Researcher: An aspartate on one strand of a rat cubilin CUB domain sits at the heart of this site, surrounded by a nanobody's arginines and aromatic rings.

The target is: CGGNYTDTDGELLLPPLSGPFSHSRQCVYLITQAQGEQIVINFTHVELESQMGCSHTYIEVGDHDSLLRKICGNETLFPIRSVSNKVWIRLRIDALVQKASFRADYQVA

The starting nanobody is: EVQLVESGGGLVQPGGSLRLSCAASGFEDFSRLYIHWVRRAPGKGEELVARIWPVYGRTYYADSVKGRFTISADISKNTAYLQMNSLRVEDTAVYYCARAAPGSPSTNTPENLDHWGQGTLVTVSS

Predicted starting complex, target first:
């Protein structure tokens, strides 16, 4: 899971997972484009289900030092636009997660 | 179950045109596939020629074919096309339709293509 994405468009995919695991897991997706470009991210599928809630299983989307969005699987999702040419996406999955999967598309704006 | 089937290859003179088709079947959503055309000439490695992401219509071309080849897709027919114009002898190759693994960080290398058709031969000669 995770990776470094430098194509001008792409698909980020977490295939369906469920616990139990021996420990919590993190996946980091880095999107880097040419200086001056912006990135639009569209989550087309998010399924996060955990008894422990948003503090333990979530997706965070950020731009440099700024958190743009935190996603816990129950929100209405709108496209996310970066300010800079770099976006990070951090997925945390607790050891007792019941369902975790997502799909997101990105494009240079 | 999943298949990519190429057609439209043949013999053409230099300067001519040819249109290749790639029919996809068995995939859950054709529009979300990254469809590639890859060519392989005798004694040479694989070259990524063009790529399309049909849902957005976004395309990429190798420098060797820019301005001469056009990739397109018809989502209603689950088919991608490669229009090849101003053909040269060096374009002679077997052309394959292939798709990138879902969620791949890079779609511009043959190593990341997980389904391939059987290929269609294009011969450019006098």
């Amino acid at each position: 899971c995770g990776g470094n994405y430098t194509d001008t468009d792409g698909e980020l995919l977490l295939p369906p997972l469920s616990g139990p695991f021996s420990h919590s897991r993190q996946c980091v997706y880095l999107i880097t484009q040419a200086q001056g470009e912006q990135i639009v991210i569209n989550f087309t599928h998010v399924e996060l289900e955990s008894q422990m809630g948003c503090s333990h299983t979530y997706i965070e989307v950020g731009d440099h030092d700024s958190l743009l969005r935190k996603i816990c699987g129950n929100e209405t999702l709108f496209p996310i636009r970066s300010v800079s040419n770099k976006v990070w996406i951090r997925l945390r999955i607790d050891a007792l997660v019941q369902k975790a999967s997502f799909r997101a598309d990105y494009q240079v704006a | 179950e999943v298949q990519l089937v190429e057609s439209g290859g043949g013999l053409v003179q230099p300067g001519g045109s040819l249109r290749l088709s790639c029919a996809a079947s068995g995939f859950e959503d054709f529009s979300r596939l990254y469809i590639h055309w890859v060519r392989r000439a005798p004694g040479k490695g694989e070259e990524l020629v063009a790529r399309i992401w049909p849902v957005y219509g976004r395309t990429y071309y190798a420098d060797s074919v820019k301005g001469r080849f056009t990739i397109s897709a018809d989502i209603s027919k689950n088919t991608a096309y490669l229009q090849m114009n101003s053909l040269r002898v060096e374009d002679t190759a077997v052309y394959y339709c292939a798709r990138a693994a879902p969620g791949s960080p890079s779609t511009n290398t043959p190593e990341n293509l997980d389904h391939w058709g059987q290929g269609t031969l294009v011969t450019v000669s006098s």

Modeller: Every structure and outcome here is a computed prediction, not an assay result. Numbering runs sequentially along each chain, and mutations are always in the binder.

Researcher: Does Y56->S + P105->Y reduce the binder's hold?

Modeller: Yes, the predicted hold falls sharply. In CDR2, Y56 hydrogen-bonds to target D105 and lies against target Q107, while P105 in CDR3 rests on target Y5. The variant has no reliable placement, perhaps because serine is too short or tyrosine too bulky.

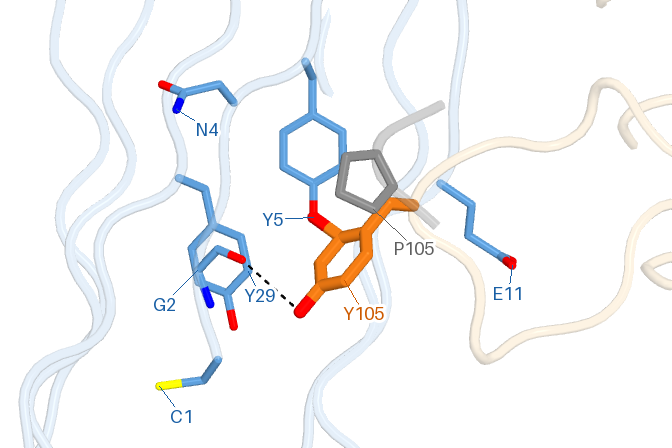
P105->Y near target N4, Y5 and E11, with the old side chain gray, the new orange and target residues blue. In every panel, a dashed line is a polar contact in that particular model; the text counts only contacts that most of the models share.

Researcher: Would W53->F + T107->N make the starting binder better?

Modeller: Probably not; it looks far worse. Binder W53 covers target D9, G10 and D105, and binder T107 hydrogen-bonds to target D7. No convincing complex emerges, and the smaller ring may cover those strands poorly.

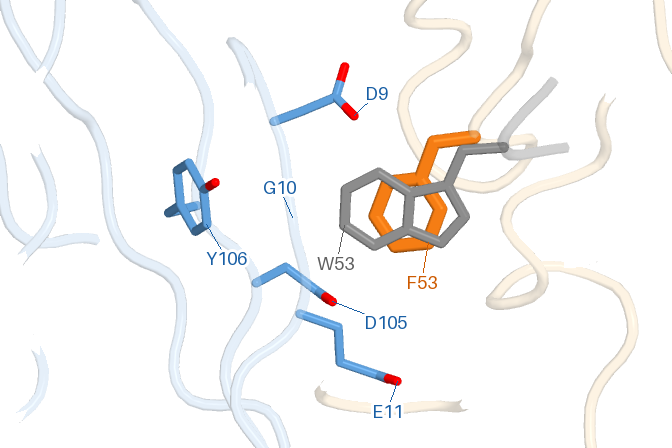
W53->F beside target D9, G10 and D105.

Researcher: Does V55->I + A100->R make it stick better?

Modeller: Yes, predicted binding improves, making this the best design so far. Position 55 makes no lasting contact either way. In CDR3, R100 forms a salt bridge to target D7, which alanine does not engage. Binder W53 also gains contact with target E11, while binder R51 loses its bridge to target D9. The new charge pair plausibly helps, though neither mutation is isolated.

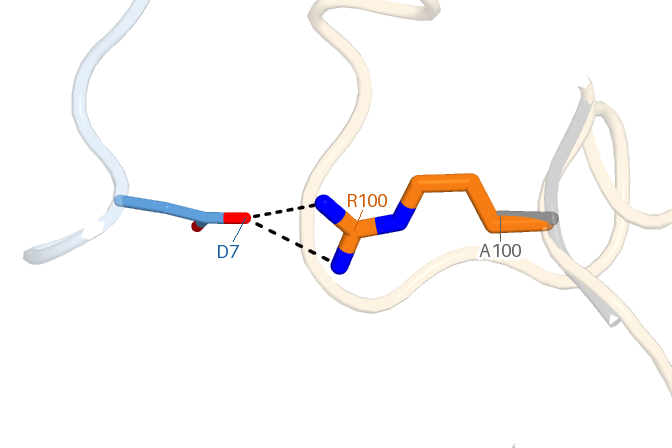
A100->R beside target D7.

Researcher: Building on that, could R51->Y + S106->D tighten the hold?

Modeller: No, the modelled hold is looser. Binder R51's salt bridge to target D7 gives way to a glancing tyrosine contact. The new CDR3 aspartate hydrogen-bonds to target T6 but sits near target D7, so both mutations may suit this acidic loop poorly.

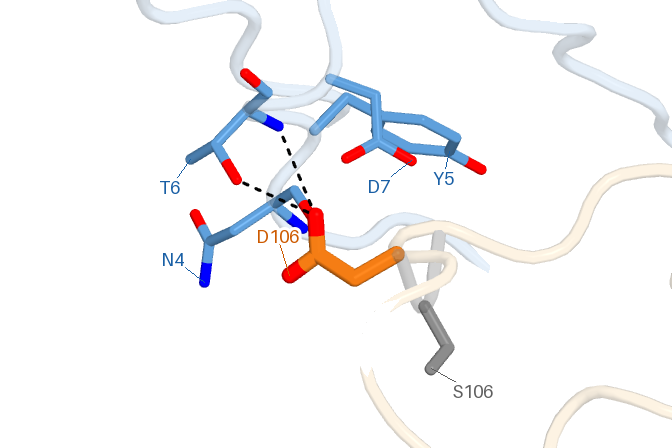
S106->D near target T6 and D7.

Researcher: Is binding diminished with G103->L + S104->G?

Modeller: Yes, greatly, in the prediction. Binder G103 hydrogen-bonds through its backbone to target Y5 and E11, which binder S104 only brushes. The variant's position is uncertain; leucine may crowd that close backbone approach.

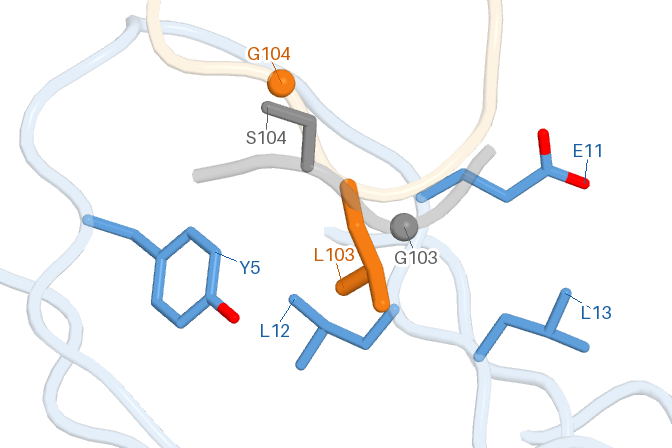
G103->L + S104->G near target Y5, E11 and L13.

Researcher: Would Y34->N + T107->R compromise the hold?

Modeller: Yes, a severe loss is expected. In CDR1, Y34 lies over target D9 and G10 and hydrogen-bonds to both, whereas binder T107 now only grazes target D7. The variant cannot be placed confidently, and asparagine may lack the tyrosine's reach.

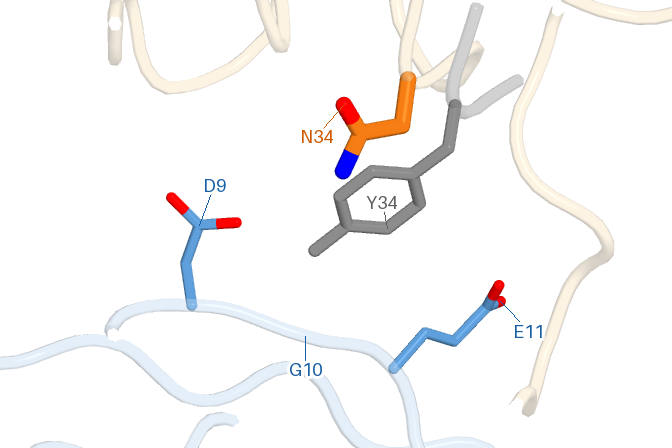
Y34->N beside target D9, G10 and E11.

Researcher: Does W53->F + S104->A weaken the grip?

Modeller: Yes, the computed grip is much weaker, with no dependable arrangement. Binder W53 spans target D9, G10, E11 and D105, while binder S104 is peripheral, so I suspect the lost tryptophan surface.

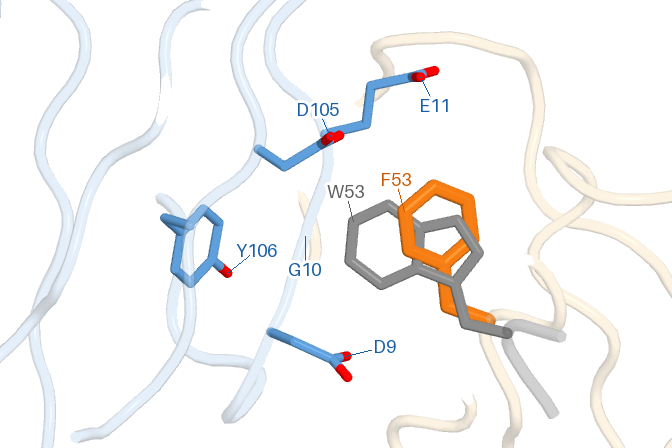
W53->F near target G10, E11 and D105.

Researcher: Would R58->N + R100->Y be an improvement?

Modeller: Probably not; predicted binding is worse. Asparagine at CDR2 position 58 hydrogen-bonds to target D9 and Q107 but cannot keep the salt bridge to D9. Target D7 loses its bridges to binder R100 and R51, gaining a hydrogen bond from binder N108. Neutral partners seem poor substitutes for charged ones here.

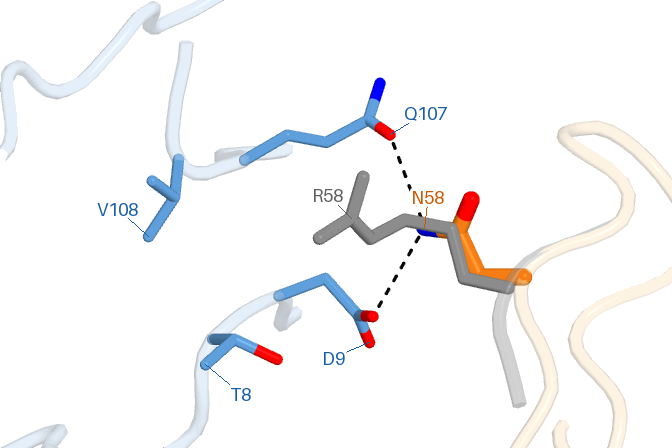
R58->N beside target D9 and Q107.

Researcher: Does W53->F + G103->Y help it stick?

Modeller: No, modelled binding is far worse, and the new contacts are unresolved. This round shrinks the ring over target G10 and adds bulk where the binder's backbone meets target Y5 and E11; either could be responsible.

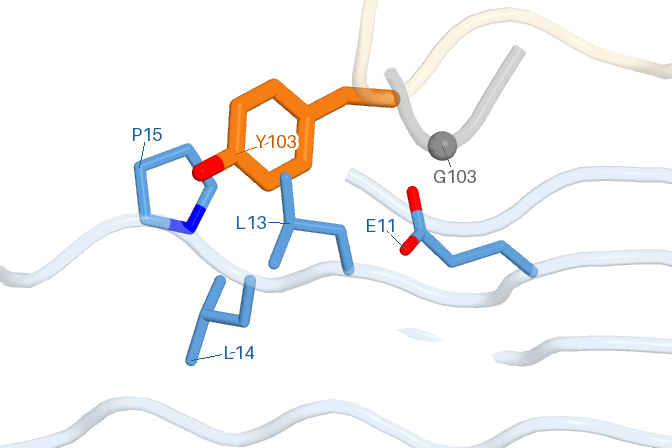
G103->Y, overlaid on the earlier design's pose, near target E11 and L13.

Researcher: Could R100->K + P102->D give a tighter hold?

Modeller: No, a much looser one is predicted, without a trustworthy complex. Lysine keeps the charge but may not reproduce arginine's bridge to target D7. Binder P102 skims target E11 and L13, so an aspartate there could be repelled by the glutamate.

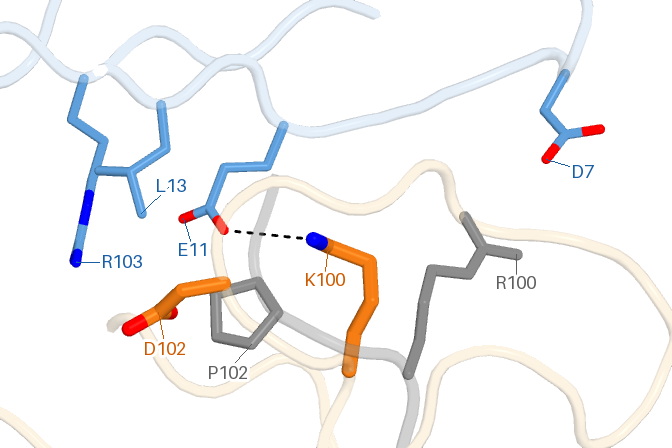
R100->K + P102->D near target D7, E11 and L13.

Researcher: Is binding diminished in the Y34->F + R100->A variant?

Modeller: Yes, computed binding drops. Phenylalanine still rests on target G10 but, lacking the hydroxyl, loses the hydrogen bonds to target D9 and G10. Alanine gives up the bridge to target D7. Binder R51 regains its bridge to target D9, apparently too little to compensate.

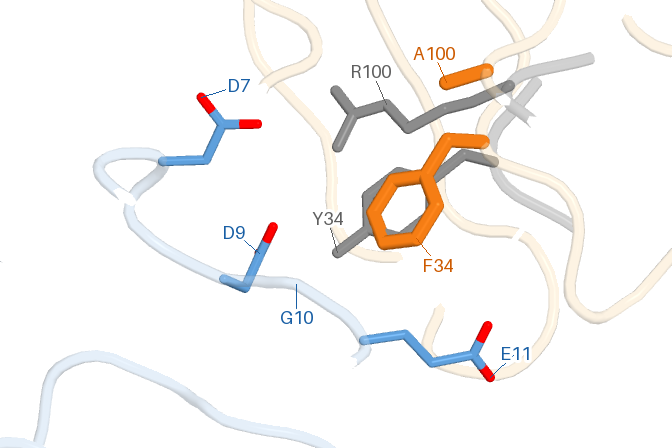
Y34->F + R100->A near target D7, D9 and G10.

Researcher: Would W53->K + S104->N undermine the hold?

Modeller: Yes, heavily, and the prediction settles on no clear placement. Binder S104 has little contact to lose. Lysine complements the acids around binder W53 in charge, but that spot probably needs a broad, flat ring.

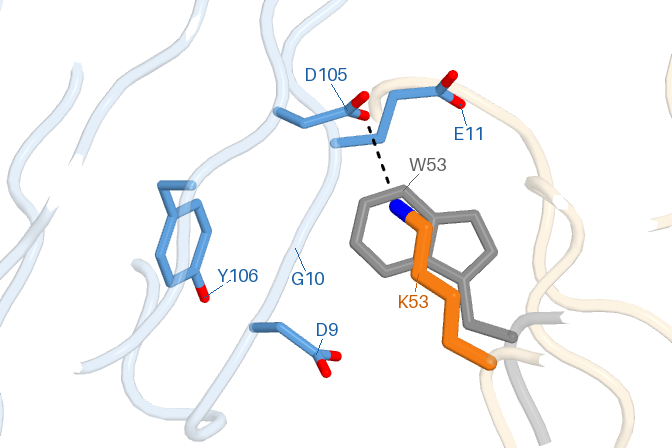
W53->K beside target D9, E11 and D105.

Researcher: Does R58->T + P105->D reduce the hold?

Modeller: Yes, the expected hold is far weaker, and the geometry is uncertain. Threonine cannot replace binder R58's salt bridge to target D9, and aspartate presumably fits against target Y5 less well than the nonpolar proline.

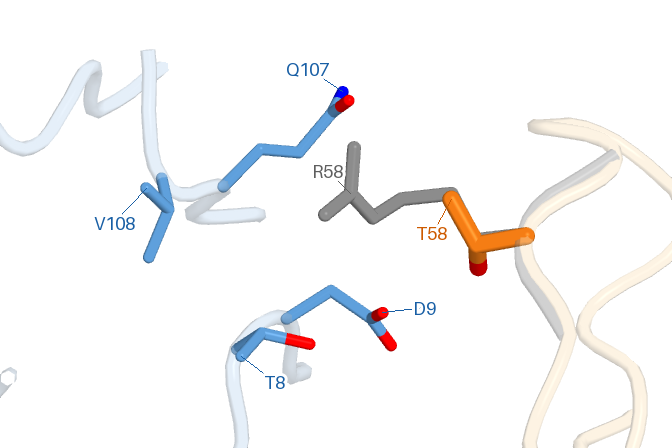
R58->T, overlaid on the earlier design's pose, near target D9 and Q107.

Researcher: Would Y56->H + P102->Q make a better binder?

Modeller: Probably not; it looks much worse, with no credible docking. Binder P102 is marginal to the interface, so the likelier cause is the shorter histidine missing tyrosine's hydrogen bond and packing with target D105.

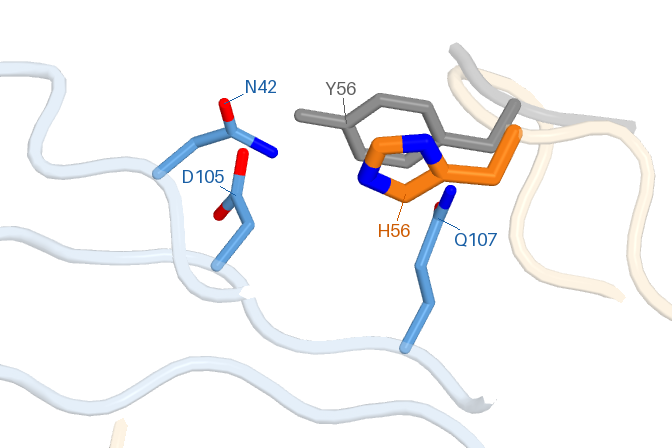
Y56->H beside target D105 and Q107.

Researcher: Does R32->K + Y34->W improve binding?

Modeller: No, predicted binding is far worse. In CDR1, R32 bridges target E11 and D105, which lysine may struggle to span. Tryptophan adds bulk and removes the hydroxyl that binder Y34 offers target D9 and G10. No reliable structure separates these explanations.

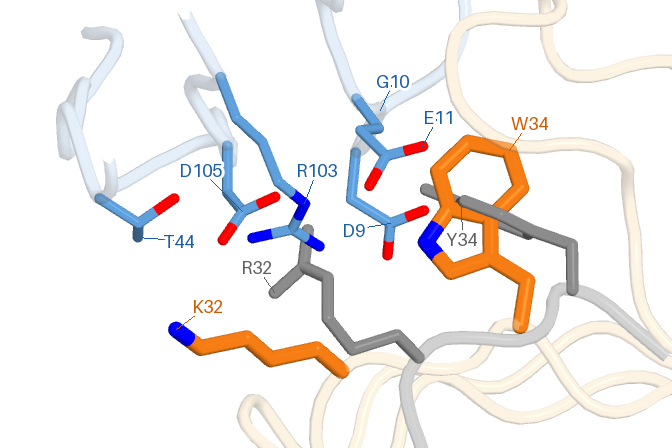
R32->K + Y34->W near target D9, G10, E11 and D105.

Researcher: Could P54->I + S106->Y tighten the grip?

Modeller: Yes, the modelled grip is tighter, and this becomes the best design so far. Position 54 has no persistent target contact before or after. Binder Y106 lies against target D7, which serine hardly reaches, and binder R51 recovers its bridge to target D9. The added packing may explain the gain, though isoleucine could act by reshaping CDR2.

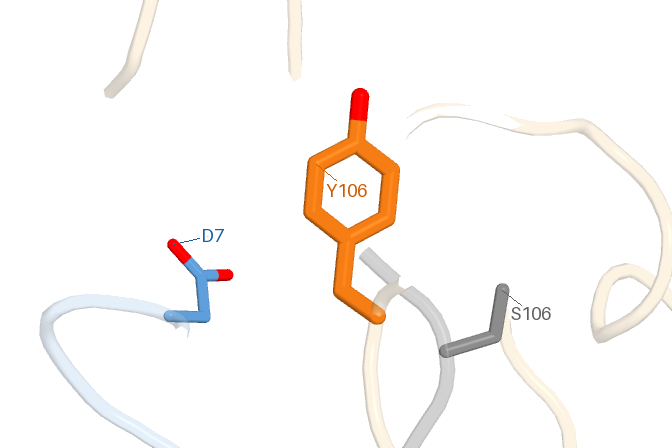
S106->Y beside target D7.

Researcher: From that design, is binding diminished by R32->Y + W53->F?

Modeller: Yes, markedly, with no convincing complex predicted. Tyrosine cannot form binder R32's salt bridges to target E11 and D105, and phenylalanine offers those same acids less surface than tryptophan.

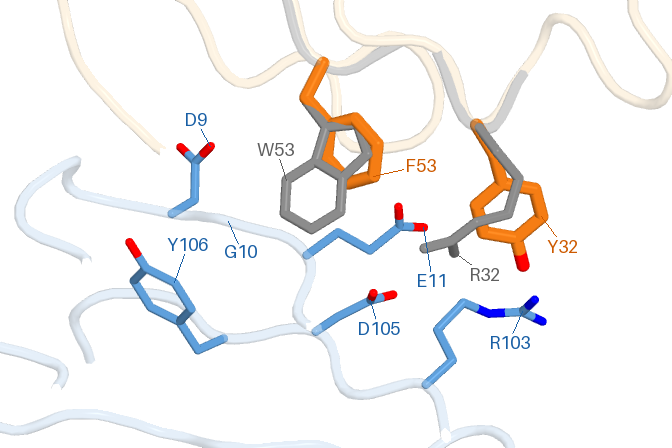
R32->Y + W53->F, overlaid on the earlier design's pose, near target D9, E11 and D105.

Researcher: Would Y34->N + Y106->S compromise binding?

Modeller: Yes, a large loss is expected. The binder gives up its ring against target D7 and its hydrogen-bonding tyrosine over target D9 and G10. Both could matter, but the variant's contacts remain undefined.

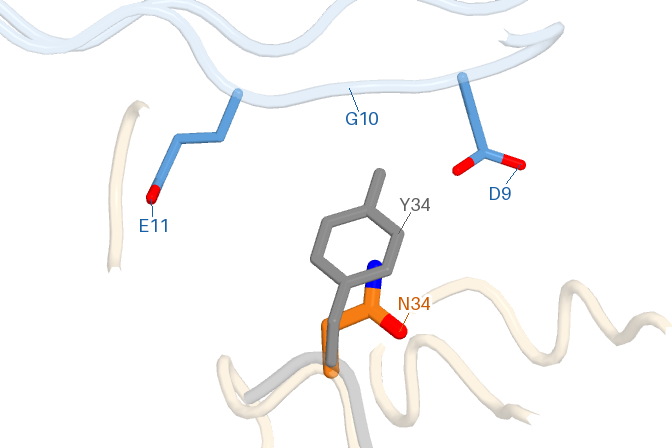
Y34->N near target D9 and G10.

Researcher: Does R32->Y + P105->S loosen the hold?

Modeller: Yes, the computed hold is far looser, with no dependable placement. Binder R32 sits near the like-charged target R103, but any relief seems outweighed by losing its salt bridges, the proline's packing against target N4 and Y5, or both.

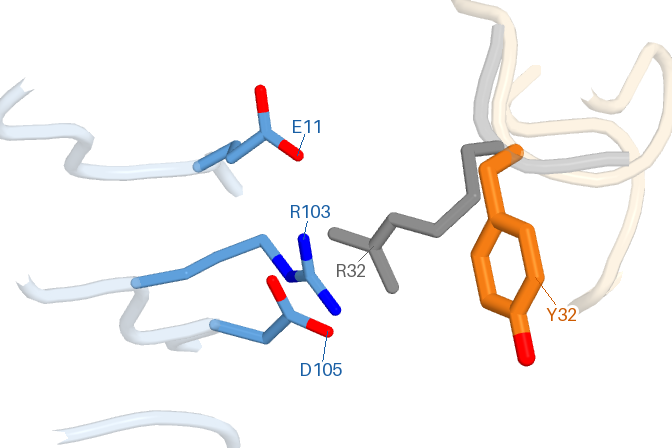
R32->Y, overlaid on the earlier design's pose, near target E11, R103 and D105.

Researcher: Which design comes out best overall?

Modeller: The one carrying P54->I + V55->I + A100->R + S106->Y. It is predicted to bind far better than the start, with moderate confidence in its interface.

Its sequence is: EVQLVESGGGLVQPGGSLRLSCAASGFEDFSRLYIHWVRRAPGKGEELVARIWIIYGRTYYADSVKGRFTISADISKNTAYLQMNSLRVEDTAVYYCARRAPGSPYTNTPENLDHWGQGTLVTVSS

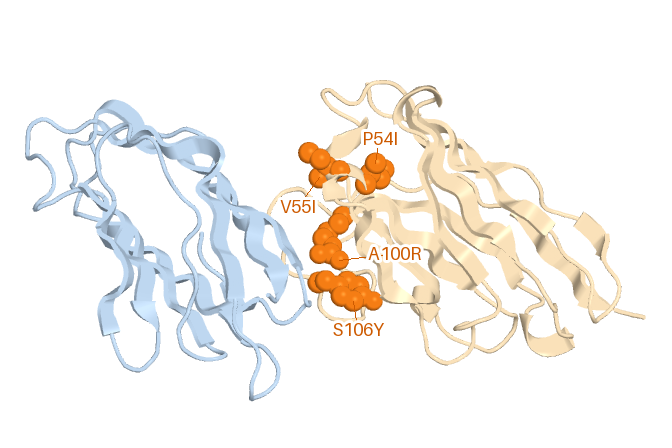
The final complex, target pale blue and binder pale orange, with side chains changed from the start as orange spheres.

Researcher: What does this target want from a binder?

Modeller: The predictions favor arginines facing its acids: binder R32 at target E11 and D105, and binder R51, R58 and R100 around target D7 and D9. They also favor aromatics, with binder W53 across the strands, binder Y34 and Y56 supplying hydrogen bonds, and binder Y106 against target D7. In CDR3, they favor compact G103 and P105 beside target Y5.

They argue against removing those arginines, shrinking the rings, crowding the glycine or adding acids to CDR3. Because mutations come in pairs, each single-position preference remains an inference.